The surface this binder covers is mostly β-strand, bordered by loops and a stretch of helix, with hydrophobic side chains lying among polar and charged ones. It belongs to a DUF2116 family Zn-ribbon domain-containing protein from Bacteroidota, and the binder is a nanobody (VHH) of 121 residues. Every structure and binding outcome here comes from computation, and none is measured.

Target sequence: MEKRICLFCNEAINGRSDKKFCSDLCRNAHNNKLNSNENNYVRNLILMLRKNRRILQHVLTTDKITLAKQKLLDLGFNFKYITHTQITRNGHQYNYCFEYGYMLLDSGLVLVVKKQIESEHKS

Starting nanobody: QVQLVESGGGLVQAGDSLRLSCAASGLISYIDGLGWFRQAPGREREFVASIDLGSGITYGTDSVKGRFAISRDNAKNTMYLQMNSLKPEDTAVYYCAAVVDPEDSPVKEYWGQGTQVTVSS

Residues are numbered sequentially along each chain, without an antibody numbering scheme. In the starting model, the binder's D32 in CDR1 and D101 in CDR3 both form salt bridges with target K64. CDR2 lies along the target from T61 to D74, while CDR3 reaches target H92 and the stretch from M103 to L111. The binder's framework adds the aromatic rings of F37, F47 and W111. Each round modifies the running best, which at first is this starting design.

Round 1 makes the substitution D101->I in CDR3. Against the target, this form is predicted to perform far worse than the running best. Isoleucine has no charge with which to replace the aspartate's salt bridge to target K64, and the variant cannot be placed reliably on the target. The charge pair may matter in this particular sequence, though there are no new contacts to confirm it. The starting design stays.

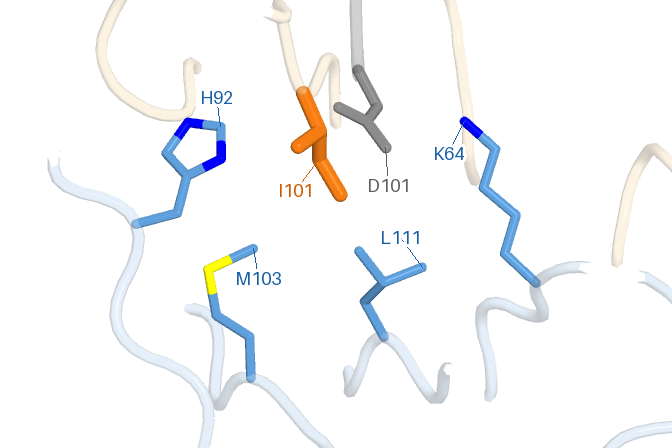
Binder substitution D101->I, with the old side chain in gray, the new one in orange, and target K64, H92, M103 and L111 in blue. Dashes in these pictures mark polar contacts in a single prediction; the description keeps to bonds found in a majority of the models.

Round 2 reverses a charge in CDR1 with D32->K. Against the running best, this variant wins on predicted affinity. The aspartate's salt bridge to target K64 disappears, and the lysine only grazes target T66. These contacts do not explain the gain, but they suggest that a salt bridge seen in a model can be dispensable. In general, pairing two charges means stripping some water from both, which can cancel the benefit. The K32 variant becomes the running best.

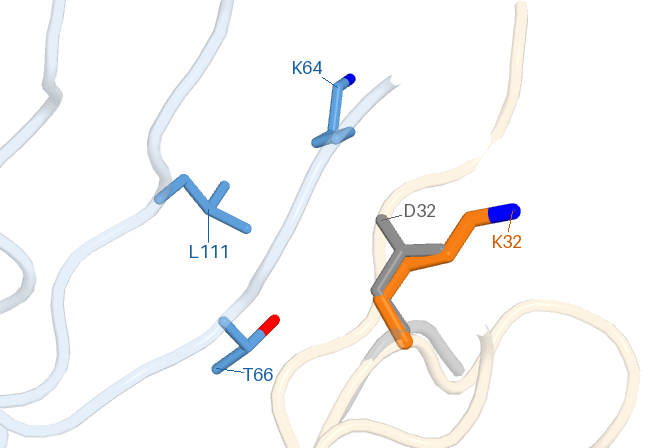
Binder substitution D32->K, shown with target K64, T66 and L111.

Round 3 tries S55->G in CDR2. Here is what it does to this binder: it sharply lowers predicted affinity. The serine only brushes target T61, T62 and I65, yet the glycine variant has no dependable bound arrangement. So little lost contact hardly accounts for so large a drop. Glycine gives a backbone extra freedom, so one possibility is that the loop holds its shape less well. S55 is retained.

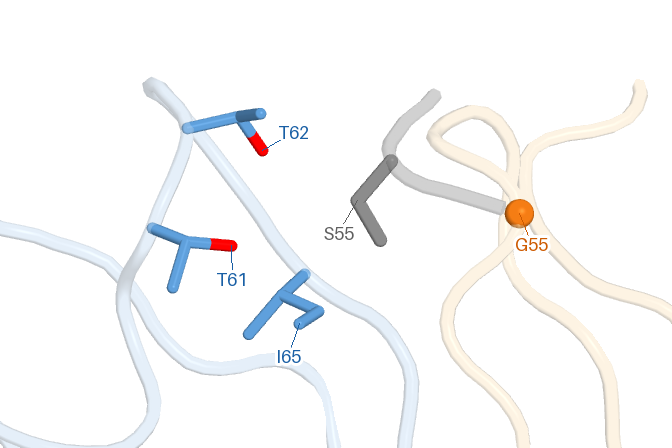
Binder substitution S55->G, overlaid on the earlier design's pose beside target T61, T62 and I65.

Round 4 combines G33->A in CDR1, S50->K in CDR2 and S105->G in CDR3. This variant's computed affinity sinks far below that of the running best. The original residues all make faint contacts: G33 with target T66, S50 with target L67, A68 and L109, and S105 with target N90. Afterward, the binder's position is uncertain. A long, charged lysine seems a poor match for that hydrophobic patch, but this round cannot separate the three substitutions, and none is kept.

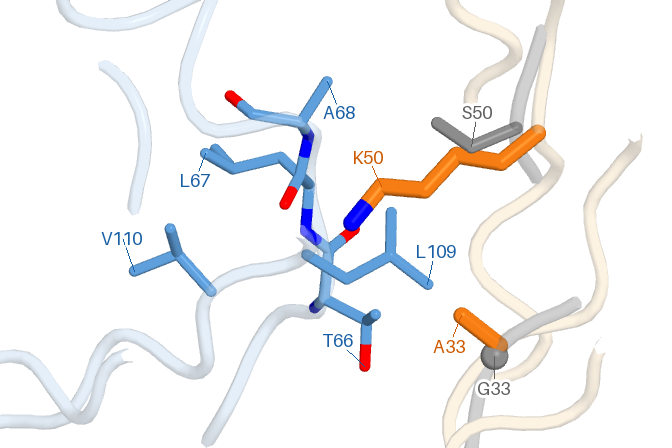
Binder substitutions S50->K and G33->A, overlaid on the earlier design's pose near target T66, L67, A68, L109 and V110.

Round 5 introduces I57->K in CDR2. Relative to the running best, it weakens the modelled association with the target. Isoleucine rests against target T61, and so does lysine, so the contacts leave the difference unexplained. A branched, nonpolar side chain may simply suit the threonine's methyl group better than a flexible, charged one does. The binder keeps I57.

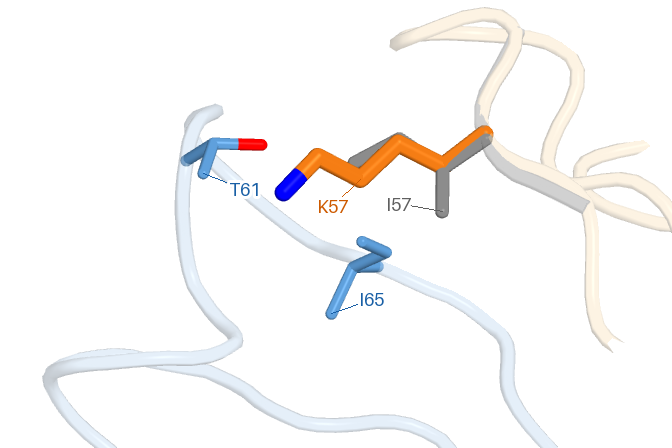
Binder substitution I57->K, shown with target T61 and I65.

Round 6 turns to CDR3 with V99->Q. Following this substitution, the binder is expected to bind the target much more weakly. In the running best, the valine nestles against target T66 and L105, both on strands. With glutamine, no trustworthy complex emerges. Glutamine is longer and ends in an amide that needs hydrogen-bond partners, which plausibly makes it awkward in a spot filled by a small hydrophobic group. V99 stays.

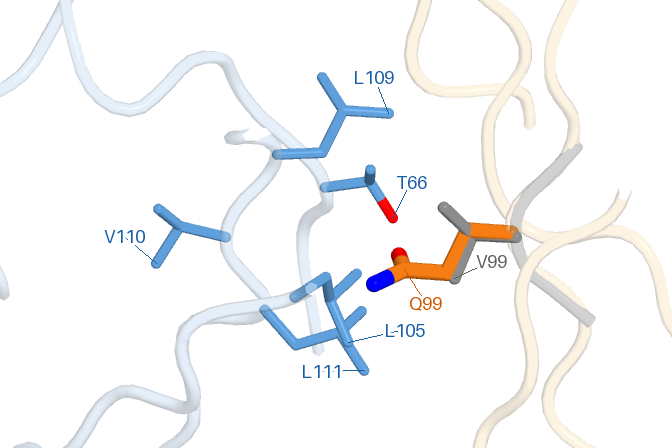
Binder substitution V99->Q, overlaid on the earlier design's pose among target T66, L105, L109, V110 and L111.

Round 7 brings together S50->Y and I57->F in CDR2 and P106->L in CDR3. Against the target, this form performs far worse in the prediction than the running best. Beforehand, S50 lightly meets target L67, A68 and L109, I57 leans on target T61, and P106 lies against target N90 and H92. Every replacement adds bulk, so crowding could be why the variant finds no convincing fit, but the blame cannot be assigned to any one of them. All three are dropped.

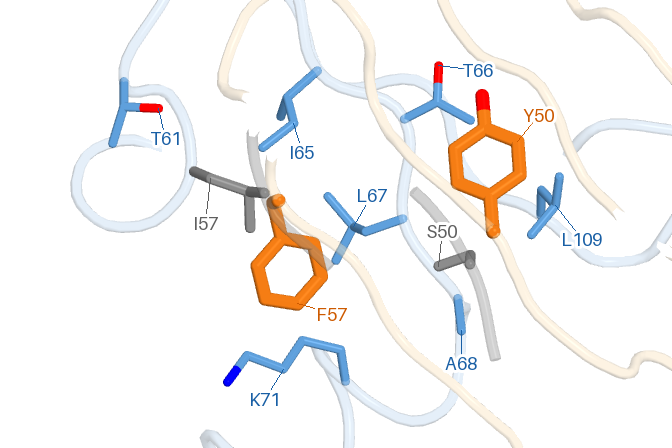
Binder substitutions S50->Y and I57->F, shown with target T61, I65, T66, L67, A68, K71 and L109.

Round 8 makes K32->E and L34->M in CDR1, along with E103->G in CDR3. Against the running best, the variant roughly ties on predicted affinity. Where K32 only skims target T66, E32 lies against target K64 and forms a salt bridge with it. Meanwhile, binder V99 loses its packing against target T66. Binder positions 34 and 103 have no consistent contact before or after. The gain and loss may offset each other, and restoring the charge pair brings no evident advantage in this combination. The running best is unchanged.

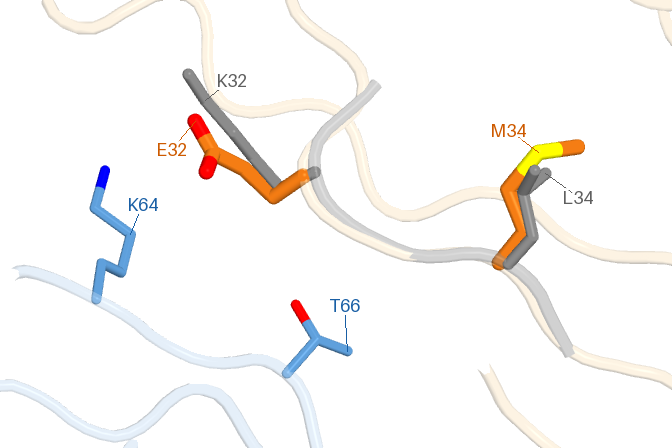
Binder substitutions K32->E and L34->M, shown with target K64 and T66.

Round 9 tests E109->L in CDR3. Its effect on this binder is a steep fall in computed affinity. The glutamate sits against target L105 and S107, hydrogen bonds to the backbone of target D106 and S107, and also bonds to the S107 side chain. Leucine offers a carbon surface but cannot make these bonds, and the model no longer settles on a binding mode. The likely lesson is that this target loop needs a hydrogen-bond acceptor. E109 remains.

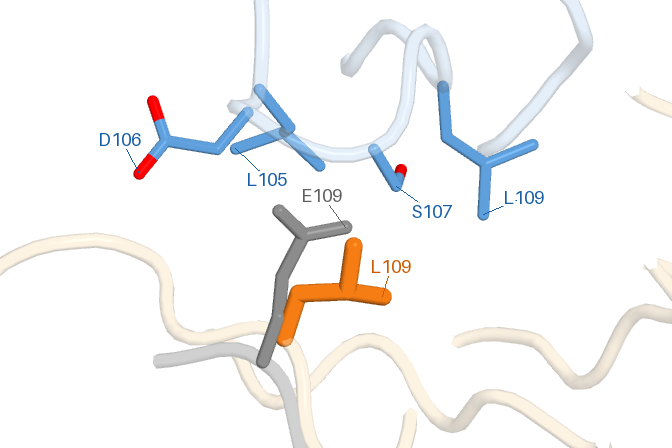
Binder substitution E109->L, overlaid on the earlier design's pose beside target L105, D106, S107 and L109.

Round 10 makes S50->R alone in CDR2. The variant's predicted affinity drops far below that of the running best. Serine's light touch on target L67, A68 and L109 gives way to a complex too uncertain to interpret. Sparse contact can look like spare room, but here it may mean that a small residue just fits. Arginine would bring both bulk and charge up against nonpolar side chains. The serine is kept.

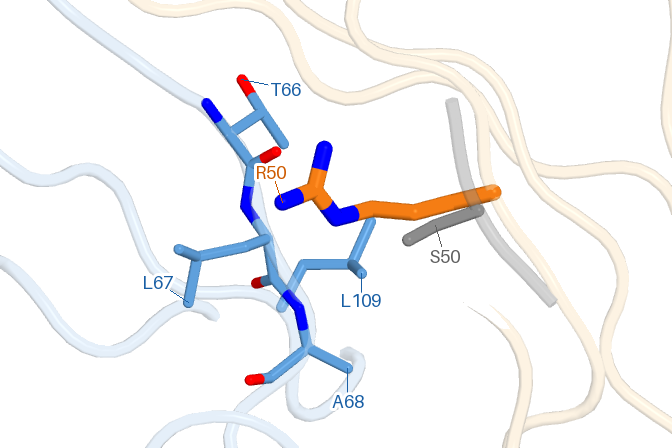
Binder substitution S50->R, overlaid on the earlier design's pose near target T66, L67, A68 and L109.

Round 11 puts I57->P into CDR2. Relative to the running best, this loosens the predicted association. Isoleucine's packing against target T61 dwindles to glancing contacts between the proline and target T61 and I65. Binder S55 gains a hydrogen bond to target T61, apparently without making up the difference. Proline also restricts the backbone, which may contribute. Isoleucine, now favored over both lysine and proline, stays.

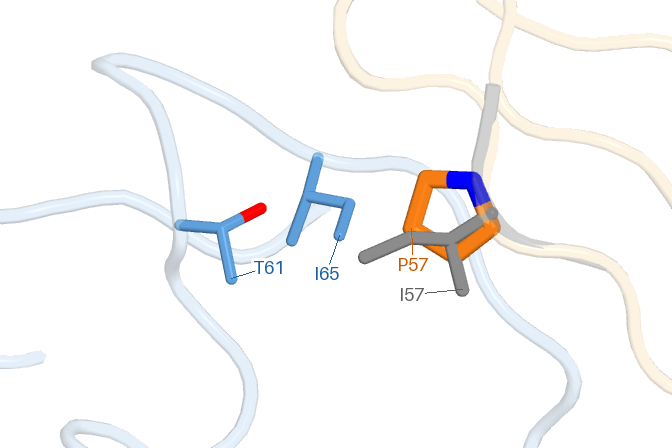
Binder substitution I57->P, shown with target T61 and I65.

Round 12 combines K32->N in CDR1 with P102->S and P106->L in CDR3. Following these substitutions, the binder is predicted to bind more strongly. N32 hydrogen bonds to target T66, which the lysine scarcely reached, and a short amide is a natural partner for threonine. L106 keeps the proline's packing against target N90 but gives up target H92. Binder position 102 makes no lasting contact in either form.

Nearby, binder D101 now packs against target K64, and binder D104 gains a backbone hydrogen bond to target N90, suggesting that CDR3 sits a little differently. This round alone cannot credit any single substitution. All three pass into the new running best.

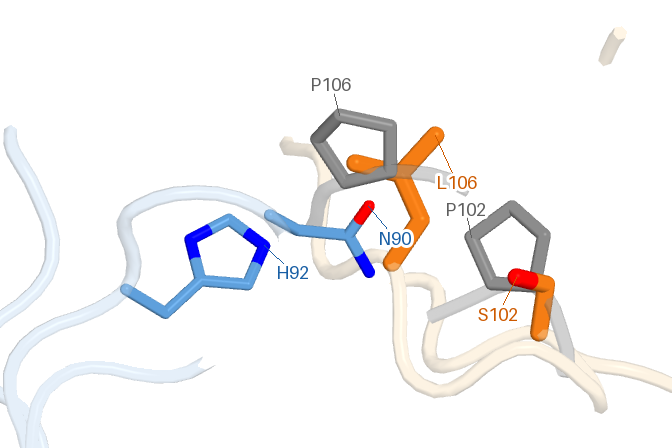
Binder substitutions P106->L and P102->S, shown with target N90 and H92.

Round 13 applies S50->R to this updated sequence. Against the target, the arginine form is again predicted to do far worse than the running best. The serine still makes only marginal contact with target L67, A68 and L109, and replacing it again leaves the binder without a reliable placement. The changes in CDR1 and CDR3 seem to have made this site no more accommodating, so S50 stays.

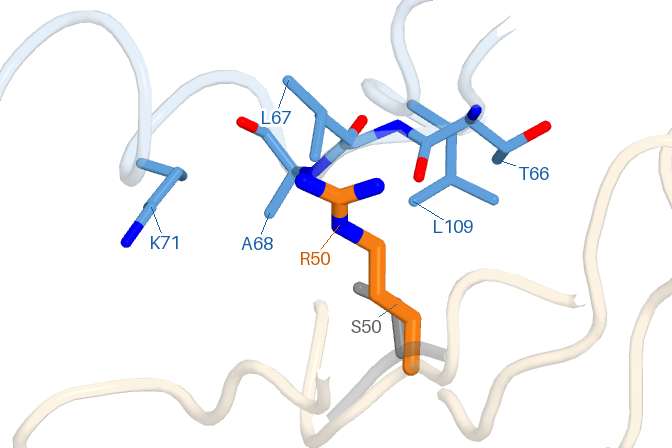
Binder substitution S50->R, superimposed on the earlier design's pose with target T66, L67, A68, K71 and L109.

Round 14 applies D101->I to the same updated sequence. Against the running best, the variant comes out ahead on predicted affinity. The salt bridge to target K64 goes, but isoleucine maintains the packing against that lysine and also reaches target L111. Lysine has a long hydrocarbon stem, which together with a leucine can offer a good seat for a nonpolar side chain.

This same substitution caused a large predicted loss in round 1. The two parent sequences differ only at binder positions 32, 102 and 106, so some part of that difference presumably lets isoleucine fit. A verdict on a substitution can change when its surroundings do. I101 joins the running best.

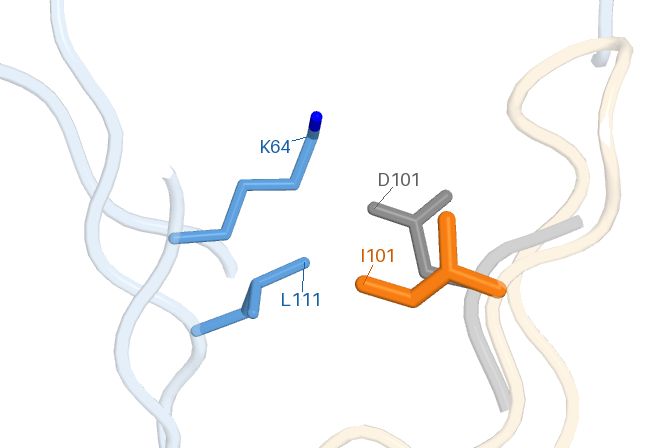
Binder substitution D101->I, shown with target K64 and L111.

Round 15 tries S50->K by itself. What it does to this binder is greatly reduce the expected affinity. The serine's slight contacts with target L67, A68 and L109 are replaced by no credible interface. Lysine is thus damaging without its companions from round 4, probably for the same reasons of size and charge as arginine. It is discarded.

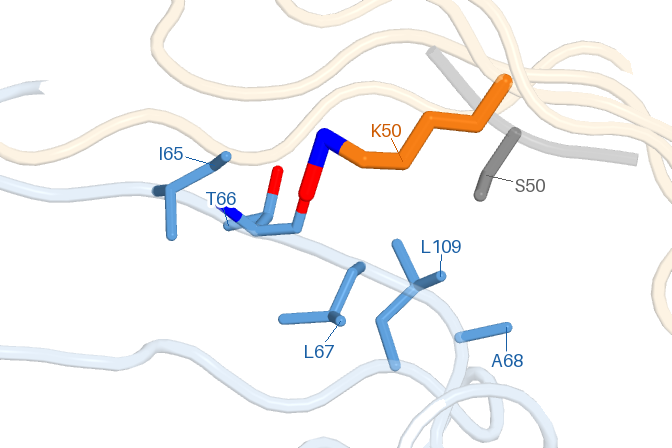
Binder substitution S50->K, shown with target I65, T66, L67, A68 and L109.

Round 16 places the opposite charge there with S50->E. This variant's modelled affinity falls below that of the running best, though less steeply than with lysine or arginine. Glutamate presses against target L67, which serine only brushed. Binder N32 gains hydrogen bonds to the backbone of target K64 and T66, while binder D52 loses its bond to the backbone of target T66. The larger side chain appears to shift its neighbors, and positive charge alone cannot explain this position's sensitivity. S50 is retained.

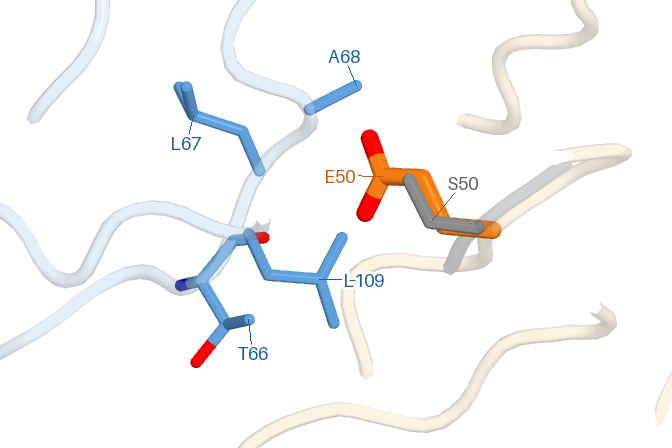
Binder substitution S50->E, shown with target T66, L67, A68 and L109.

Round 17 joins S50->N and D52->F in CDR2 with L106->M in CDR3. Relative to the running best, the set greatly weakens the computed association. N50 makes only faint contacts, with target T66, L67 and A68, and M106 meets target N90 as leucine does. F52 lies against target T62 and I65, whereas the aspartate combined packing on I65 with a hydrogen bond to the backbone of target T66. That bond also vanished in round 16, making its loss a reasonable suspect, though neither round isolates it. None of the three is carried forward.

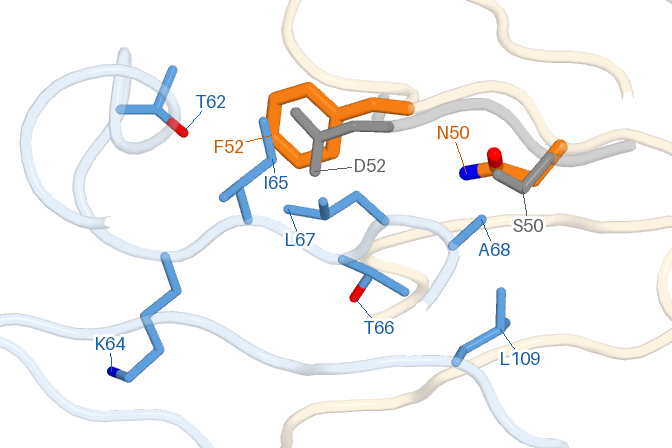
Binder substitutions D52->F and S50->N, shown with target T62, K64, I65, T66, L67, A68 and L109.

Round 18 makes L106->P, restoring the starting residue at this CDR3 position. Following the substitution, the binder is expected to bind more weakly. Proline contacts both target N90 and H92, where leucine meets only N90, but binder D104 loses its backbone hydrogen bond to target N90. This isolates one part of round 12 and indicates that leucine helps in the present sequence, perhaps by allowing a loop shape that the rigid proline resists. L106 stays.

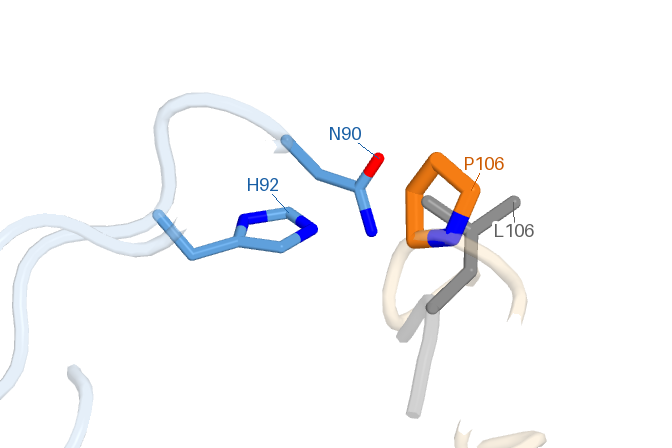
Binder substitution L106->P, shown with target N90 and H92.

The best design overall is the one from round 14, which differs from the start by D32->N, D101->I, P102->S and P106->L. It is predicted to bind far better than the starting nanobody, and its interface is modelled with confidence.

Final nanobody: QVQLVESGGGLVQAGDSLRLSCAASGLISYINGLGWFRQAPGREREFVASIDLGSGITYGTDSVKGRFAISRDNAKNTMYLQMNSLKPEDTAVYYCAAVVISEDSLVKEYWGQGTQVTVSS

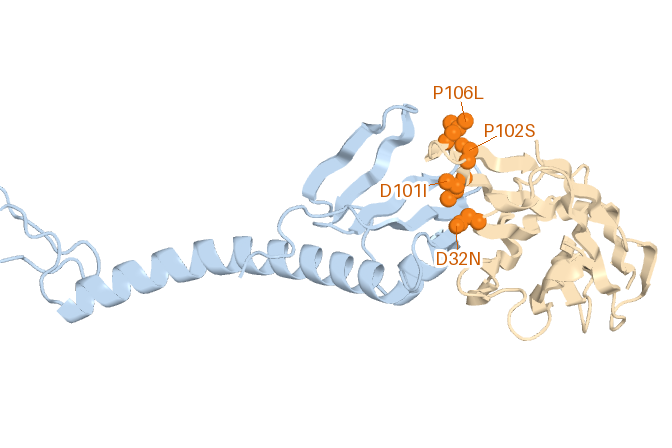
The whole final complex, with the target in pale blue, the binder in pale orange, and side chains that differ from the start as orange spheres.

For this target, the predictions favor a binder that lays nonpolar side chains across the strands. In CDR3, V99 covers target T66 and L105, I101 covers target K64 and L111, and V107 covers target H92, M103 and L111. Isoleucine at 101 is favored in the company of binder N32, S102 and L106, and strongly disfavored in the starting sequence. The binder's aromatic F37, F47, Y59 and W111 complete the packing, although they, like V107, were never varied.

Around that packing, the predictions favor well-placed hydrogen bonds, and the best design needs neither of the original salt bridges to target K64. Binder N32 and D52 bond to target T66, and binder E109 holds the target loop at D106 and S107. Leucine at binder position 106 is preferred to proline and accompanies the backbone bond from binder D104 to target N90. In CDR2, the favored residues are a small serine at 50, serine at 55 and isoleucine at 57. The choices to avoid in the binder, as modelled, are larger or charged side chains at 50, glycine at 55, lysine or proline at 57, glutamine at 99, and leucine in place of the hydrogen-bonding glutamate at 109.